Side-chain changes in a minibinder against a FAS1-like dehydratase domain

The surface covered by the binder combines an exposed β-strand edge, a largely hydrophobic patch on neighboring helices, and a stretch of sheet and loop where nonpolar side chains lie among lysines and arginines. It belongs to a FAS1-like dehydratase domain-containing protein from Pseudomonadota. The binder has 73 residues, arranged as three helices, one strand and connecting loops.

Target sequence: MKMSMQGHVYPPYRLTPDRMRAREFMAALGIDVEPAMPPPTYLVFLRGETLGVNLFADLDIPREKALHGGQRYEWFAPVTFDDAFDVTVTVDKMVEKTGKRGMVWFADVTFDYRFAGTDRLAVREVTRLVKQS

Starting binder sequence: SRKLRLAKKKFKRQIKSLEKATKLVEEEGKANVTIEFQGVDEENIDELPEEELELFNAVGNLSPEEMEEAFKQ

All structures and binding effects described here are computed, and none has been measured. Each round makes one or two changes to the template, the best design so far, and is judged against it.

Round 1 makes the change I45G, and the variant scores far below the template. Binder Ile45, in the loop after the strand, rests against target Lys97, Val104 and Phe106. With glycine there, the binder cannot be placed on the target with confidence. Glycine removes the nonpolar side chain and loosens the backbone, so the loop probably loses an anchor. Ile45 stays.

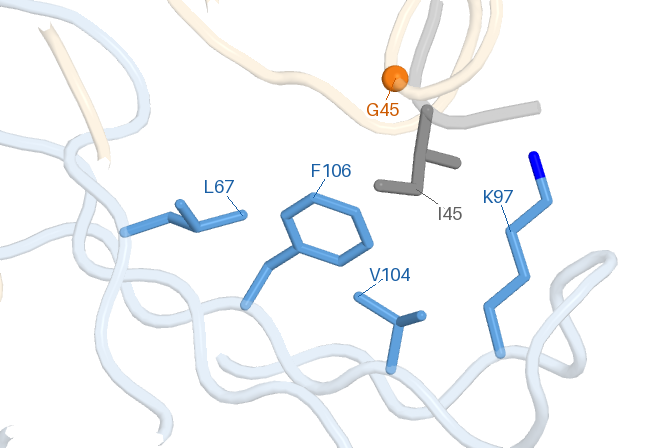
I45G is shown with the old side chain in gray, the new residue in orange, and target Leu67, Lys97, Val104 and Phe106 in blue. The close-ups each come from a single predicted structure, whose polar contacts are dashed; some don't hold up in repeat predictions, and the text doesn't count them.

In round 2, E68Y is predicted to be neutral. Glu68, in the binder's third helix, forms a salt bridge with target Arg21. Tyrosine instead lies against target Arg21 and Phe25 and hydrogen bonds to Glu24, while some packing on target Tyr73 and Trp75 is lost elsewhere. The gains and losses may cancel, and the template is unchanged.

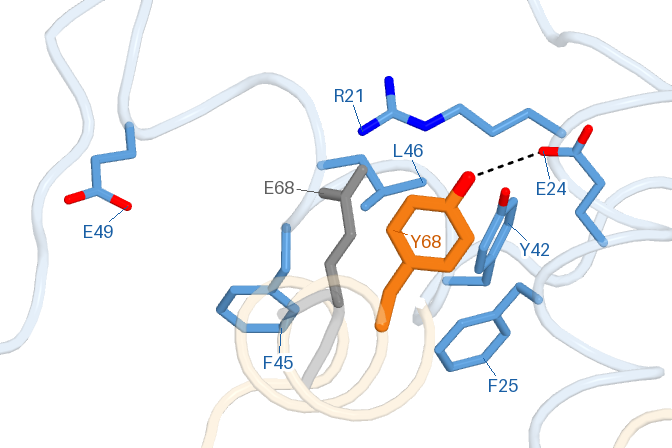
E68Y is shown near target Arg21, Glu24 and Phe25.

Round 3 tests N61S, which comes out ahead in the prediction. Asn61, in the binder's second helix, packs against target Arg63, whereas the smaller serine only grazes Arg63 and Ala66. Elsewhere, binder Met67 gains contact with target Phe45, while binder Phe11 and Ile35 lose packing on target Phe25 and Tyr73, respectively. A smaller residue may let this region settle differently, but the contacts give no clear explanation. Ser61 enters the template.

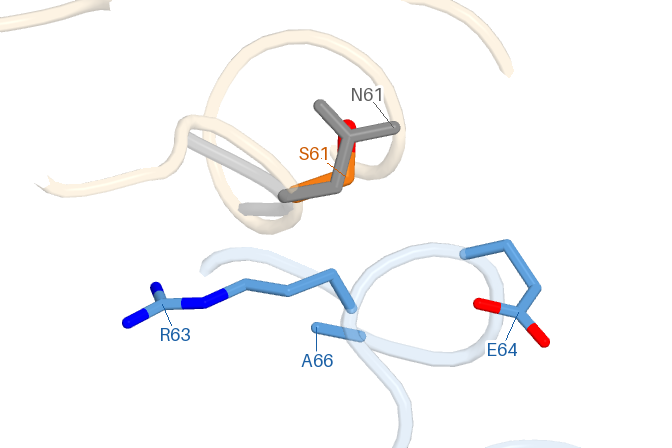
N61S is shown beside target Arg63, Glu64 and Ala66.

F56R, in round 4, is predicted to weaken binding. Binder Phe56, in the second helix, lays its ring against target His68, and their backbones share a hydrogen bond. Arginine keeps that bond and adds another to the His68 backbone, but its packing shifts to target Leu67. Binder Gln14 also loses its hydrogen bond to target Gln71. An aromatic ring seems the better partner for the histidine, and the phenylalanine is retained.

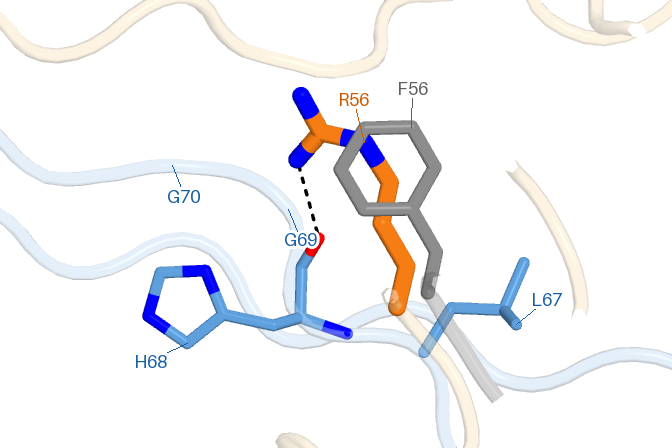
F56R is shown along target Leu67, His68, Gly69 and Gly70.

Round 5 introduces S63E and scores about level with the template. Binder Ser63, in the loop before the third helix, touches target Arg63, and glutamate adds a salt bridge to that contact. Surface charge pairs often return little more than the cost of shedding water, which may be the case here. The change is not kept.

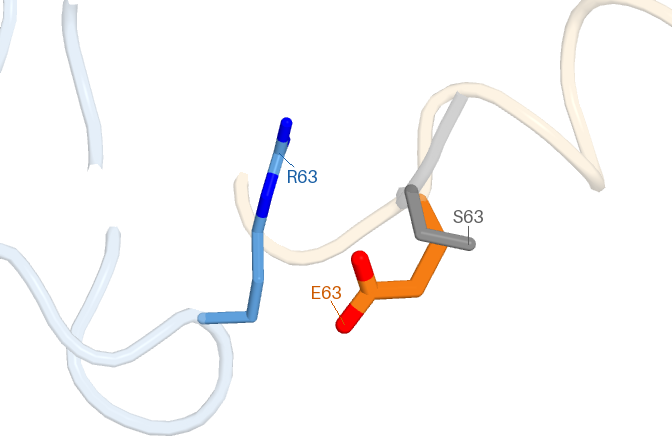
S63E is shown next to target Arg63.

Round 6 pairs A31L with D46P, and the variant comes out far behind in the prediction. Both are binder loop positions: Ala31 touches target Phe76, while Asp46 forms a salt bridge with target Lys97, packs against Gly99 and Lys100, and hydrogen bonds to the Lys100 backbone. No reliable bound arrangement emerges for the variant. Proline removes the charge and restricts the backbone, and leucine could crowd its site, so either may be responsible. Both are discarded.

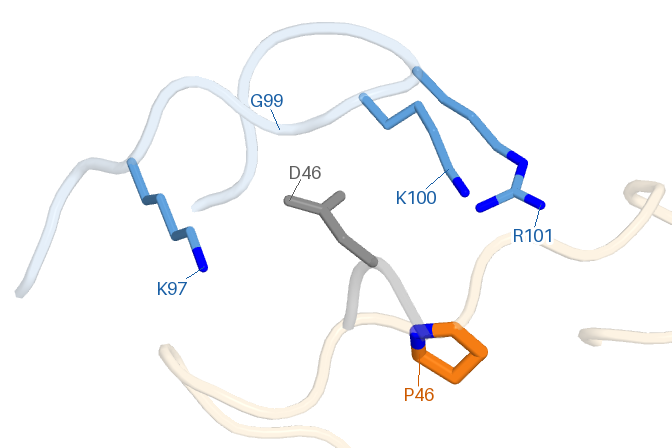
D46P is shown with the variant laid onto the earlier design's pose, near target Lys97, Gly99, Lys100 and Arg101.

In round 7, I35A and F71M together are predicted to be beneficial. In the binder's strand, Ala35 keeps the isoleucine's backbone hydrogen bond to target Tyr73 and its contact with Trp75. In the third helix, Met71 retains the phenylalanine's contact with target Phe25 and also reaches Glu24. Binder Gln14 gains a hydrogen bond to target His68, although the first helix loses some packing on Phe25 and Trp75. A slimmer strand residue or a more flexible helix residue might improve the fit, but neither is tested alone. Both carry forward.

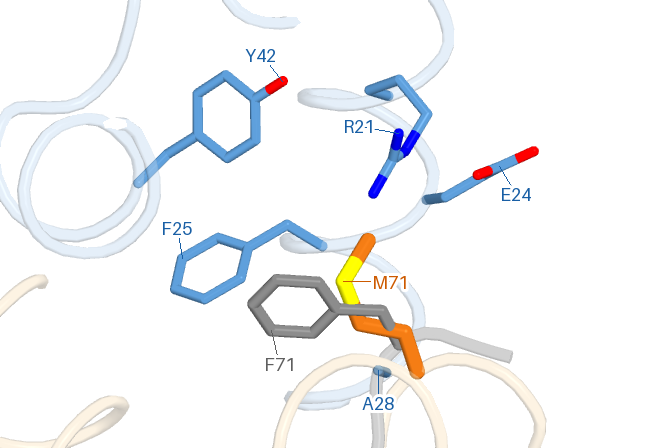
F71M is shown among target Arg21, Glu24, Phe25 and Ala28.

Round 8 combines Q14E and N57M, with a neutral predicted effect. Glu14, in the binder's first helix, keeps the glutamine's hydrogen bond to target His68 and adds one to Gln71. In the second helix, Met57 gives up the asparagine's hydrogen bonds to the backbone of target Glu64 and Ala66 and leans on Leu67 instead. The salt bridge from binder Asp46 to target Lys97 also disappears. This looks like an even trade, and the template stands.

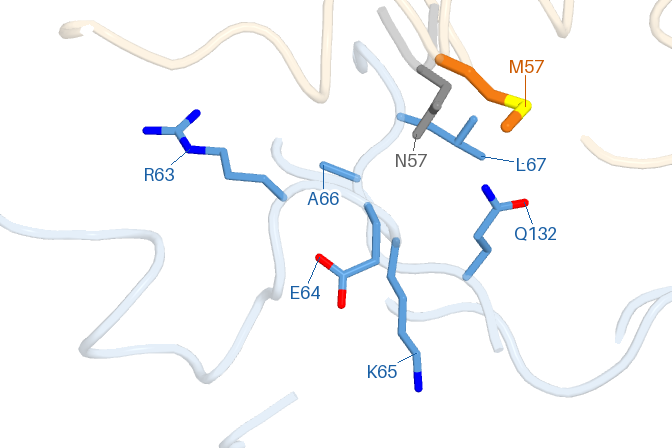
N57M is shown near target Glu64, Ala66 and Leu67.

A35F and D41G, in round 9, are predicted to destabilize the complex. Binder Phe35 maintains the backbone pairing with target Tyr73 but, despite its size, loses the alanine's contact with Trp75. In the following loop, binder Asp41 packs against target Arg128, whereas glycine hardly reaches Arg128 or Phe106. The ring may fit poorly beside the target strand, or the loop may become too mobile. Neither change is adopted.

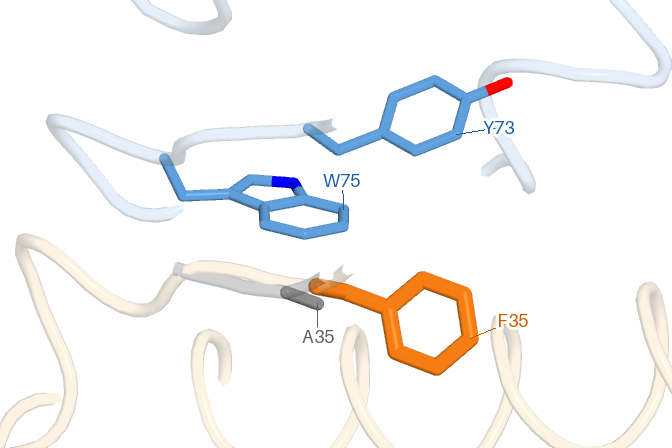
A35F is shown beside target Tyr73 and Trp75.

Round 10 makes L18F and A70L, and the pair scores above the template. Leu18, in the binder's first helix, touches target Pro40, and phenylalanine extends that contact to Thr41 and Tyr73. Binder position 70, in the third helix, only brushes target Ala28 as either alanine or leucine. Other contacts shift too, with binder Phe11 regaining target Phe25 and losing Thr41. Fuller packing by the new ring is a plausible cause, though the pairing leaves the credit unassigned. Both changes join the template.

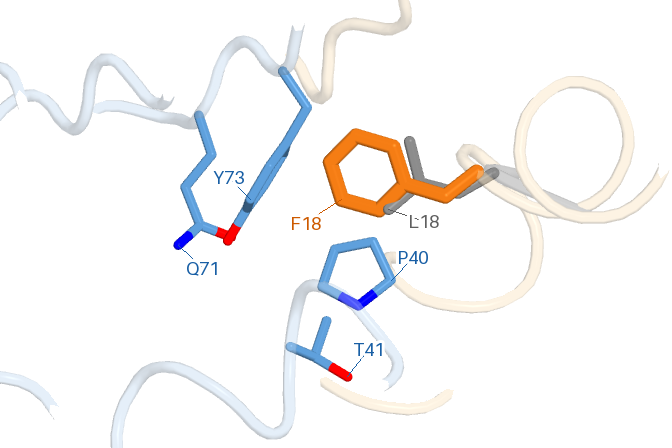
L18F is shown with target Pro40, Thr41, Gln71 and Tyr73.

In round 11, K10L is predicted to strengthen binding. Lys10, in the binder's first helix, has no consistent contact with the target, but leucine settles against target His68. Binder Gln14 now packs on that histidine too, and binder Phe11 recovers its contact with target Thr41, while a hydrogen bond to the backbone of target Leu29 is lost. Leucine is easier to bury than lysine and probably helps enclose the histidine ring. This variant becomes the template.

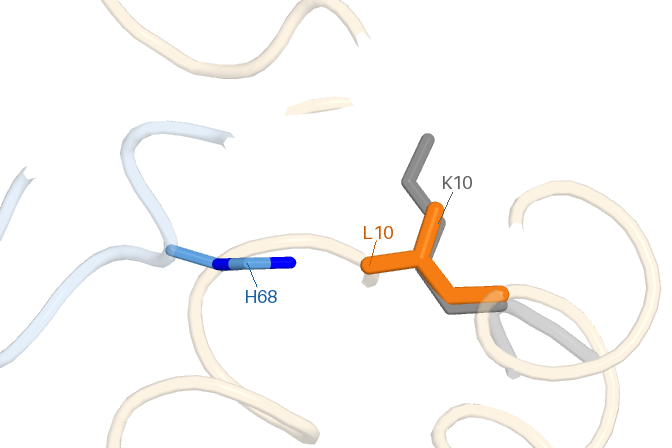
K10L is shown next to target His68.

Round 12 tests I45V with M67Q and comes out about even. Binder Val45 preserves the isoleucine's packing on target Lys97, Val104 and Phe106 and adds a backbone hydrogen bond to Arg101. In the binder's third helix, Gln67 keeps the methionine's contact with target Phe45 but loses Phe25. Set beside the glycine result, this suggests that position 45 needs a nonpolar side chain but can spare one carbon. The template keeps Ile45 and Met67.

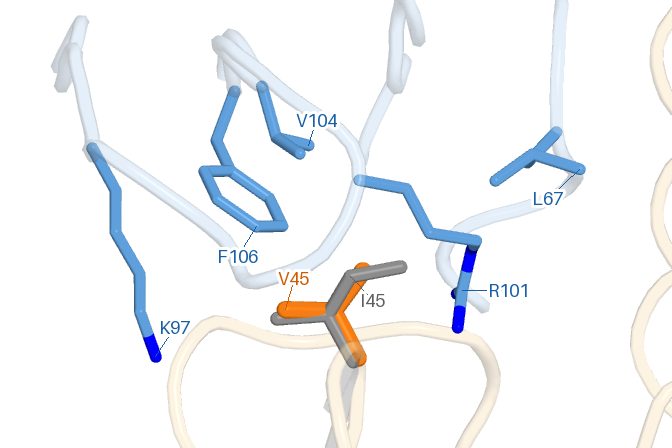
I45V is shown among target Lys97, Arg101, Val104 and Phe106.

The round 13 changes, F37L and L62R, are predicted to be deleterious. In the binder's strand, Leu37 retains the backbone hydrogen bond to target Gln71 but loses the phenylalanine's packing on His68. In the loop before the third helix, binder Arg62 gives up the leucine's contact with target Phe45. It hydrogen bonds to the backbone of target Val44 but brings its positive charge close to Arg47. Lost packing and charge repulsion could both contribute, and the pair is dropped.

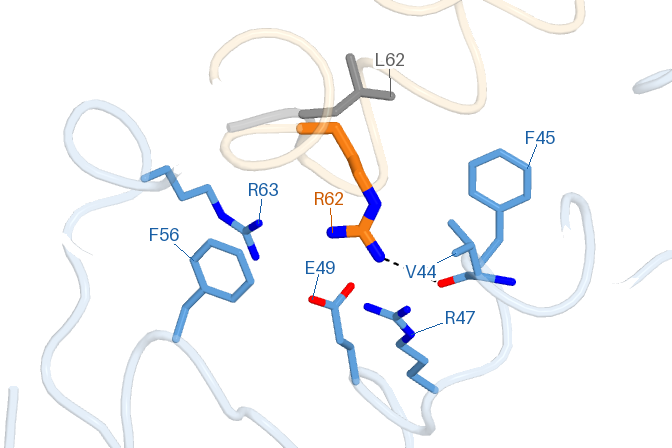
L62R is shown near target Val44, Phe45, Arg47 and Arg63.

E42S, in round 14, scores about the same as the template. Binder Glu42, in the loop after the strand, packs against target Val95 and Phe106 and bonds through its backbone to Lys97. Serine keeps the hydrogen bond and the Phe106 contact, so the charge and extra length appear dispensable. With no predicted gain, Glu42 remains.

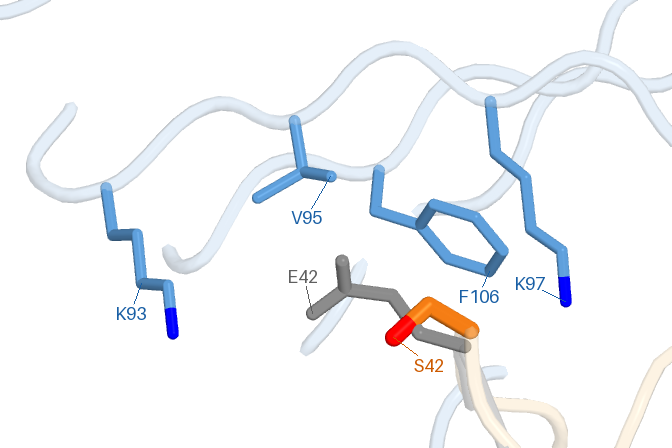
E42S is shown with target Lys93, Val95, Lys97 and Phe106.

Round 15 makes V25L, which is predicted to be neutral. At this position in the binder's first helix, valine and leucine both touch target Met37 and Trp75. The larger residue finds no new partner, and some packing elsewhere is lost, including that of binder Thr22 on target Trp75. The template keeps valine.

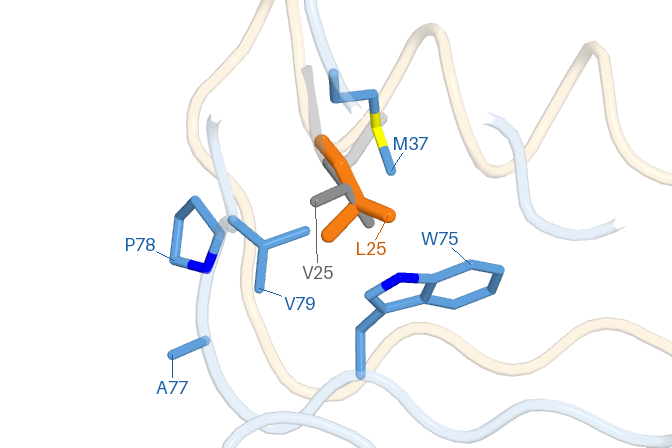
V25L is shown beside target Met37, Trp75 and Pro78.

In round 16, F11Y with N32D comes out level in the prediction. Binder Tyr11, in the first helix, keeps the phenylalanine's contacts with target Phe25, Leu29 and Thr41 but loses Phe45. In the strand, binder Asp32 retains the backbone hydrogen bond to target Trp75 while placing a negative charge near Glu74. The surviving ring contacts and strand pairing may explain the tolerance. Neither change carries forward.

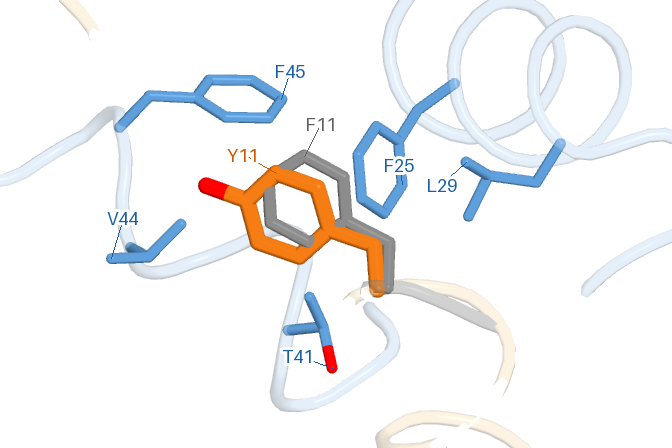
F11Y is shown among target Phe25, Leu29, Thr41 and Phe45.

Round 17 tests M67I, which is predicted neither to stabilize nor to destabilize the complex. Binder Met67 spans target Phe25 and Phe45, whereas the shorter, branched isoleucine reaches only Phe45. Glutamine shows the same pattern, so contact with Phe25 from this position seems to matter little. Methionine stays.

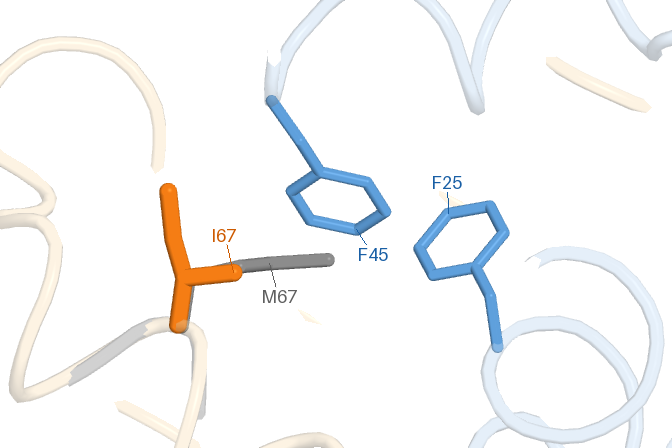
M67I is shown with target Phe25 and Phe45.

N57Q and L62I, in round 18, score on a par with the template. Binder Gln57 keeps the hydrogen bond to the backbone of target Glu64, loses the one to Ala66, and touches Leu67. Binder Ile62 retains its backbone hydrogen bond to target Arg63 but no longer meets Phe45. Both changes preserve the general character of the side chain, which may be why they are tolerated. The template is unchanged.

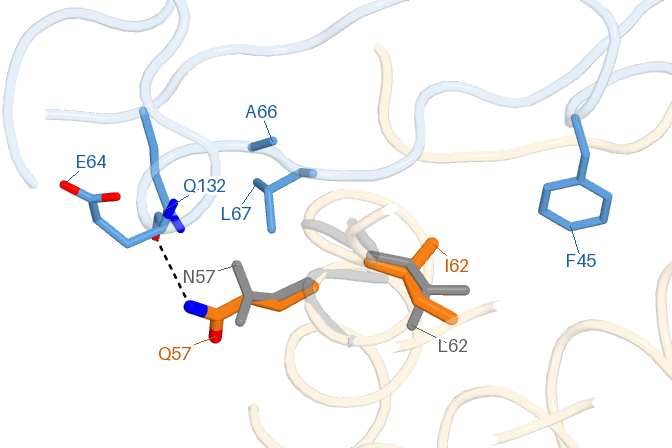
N57Q and L62I are shown near target Phe45, Glu64, Ala66 and Leu67.

The best design of the series is the round 11 variant, which carries K10L, L18F, I35A, N61S, A70L and F71M. It scores far above the starting design, and its interface is predicted with confidence.

Final binder sequence: SRKLRLAKKLFKRQIKSFEKATKLVEEEGKANVTAEFQGVDEENIDELPEEELELFNAVGSLSPEEMEELMKQ

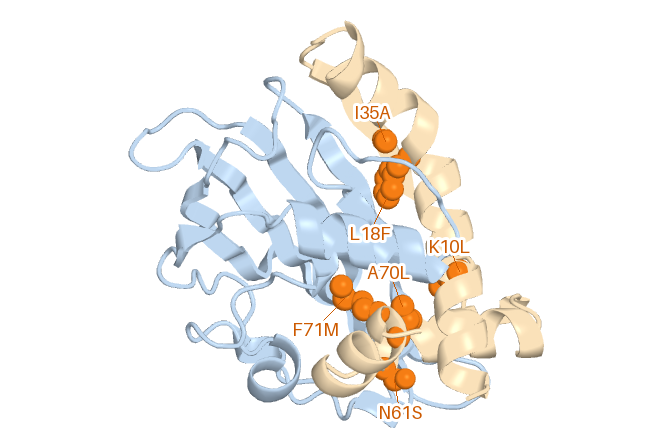
The whole final complex is shown with the target in pale blue, the binder in pale orange, and the side chains that differ from the start as orange spheres.

Against this target, the predictions favor a binder that pairs its backbone with the strand containing target Gln71, Tyr73 and Trp75 and surrounds that pairing with well-fitted nonpolar side chains. Target His68 is a focus, met by binder Leu10, Gln14, Phe37, Phe56 and Val59. Single changes there support leucine over lysine at position 10 and phenylalanine over arginine at 56. Binder position 45 calls for a branched hydrophobic residue, isoleucine or valine, against target Val104 and Phe106, and serine is preferred to asparagine at 61. Either phenylalanine or tyrosine at binder position 11 covers target Phe25 and Leu29. Binder Phe18, Ala35 and Met71 are also favored, with the caution that each is tested alongside another change.

The predictions disfavor glycine at binder position 45 and arginine at 56. On the less direct evidence of paired changes, they also argue against Leu31 with Pro46, Phe35 with Gly41, and Leu37 with Arg62, which puts a positive charge near target Arg47. Binder positions 25, 42, 57, 63, 67 and 68 accept the alternatives tried, and an added salt bridge or hydrogen bond does not by itself promise stronger predicted binding.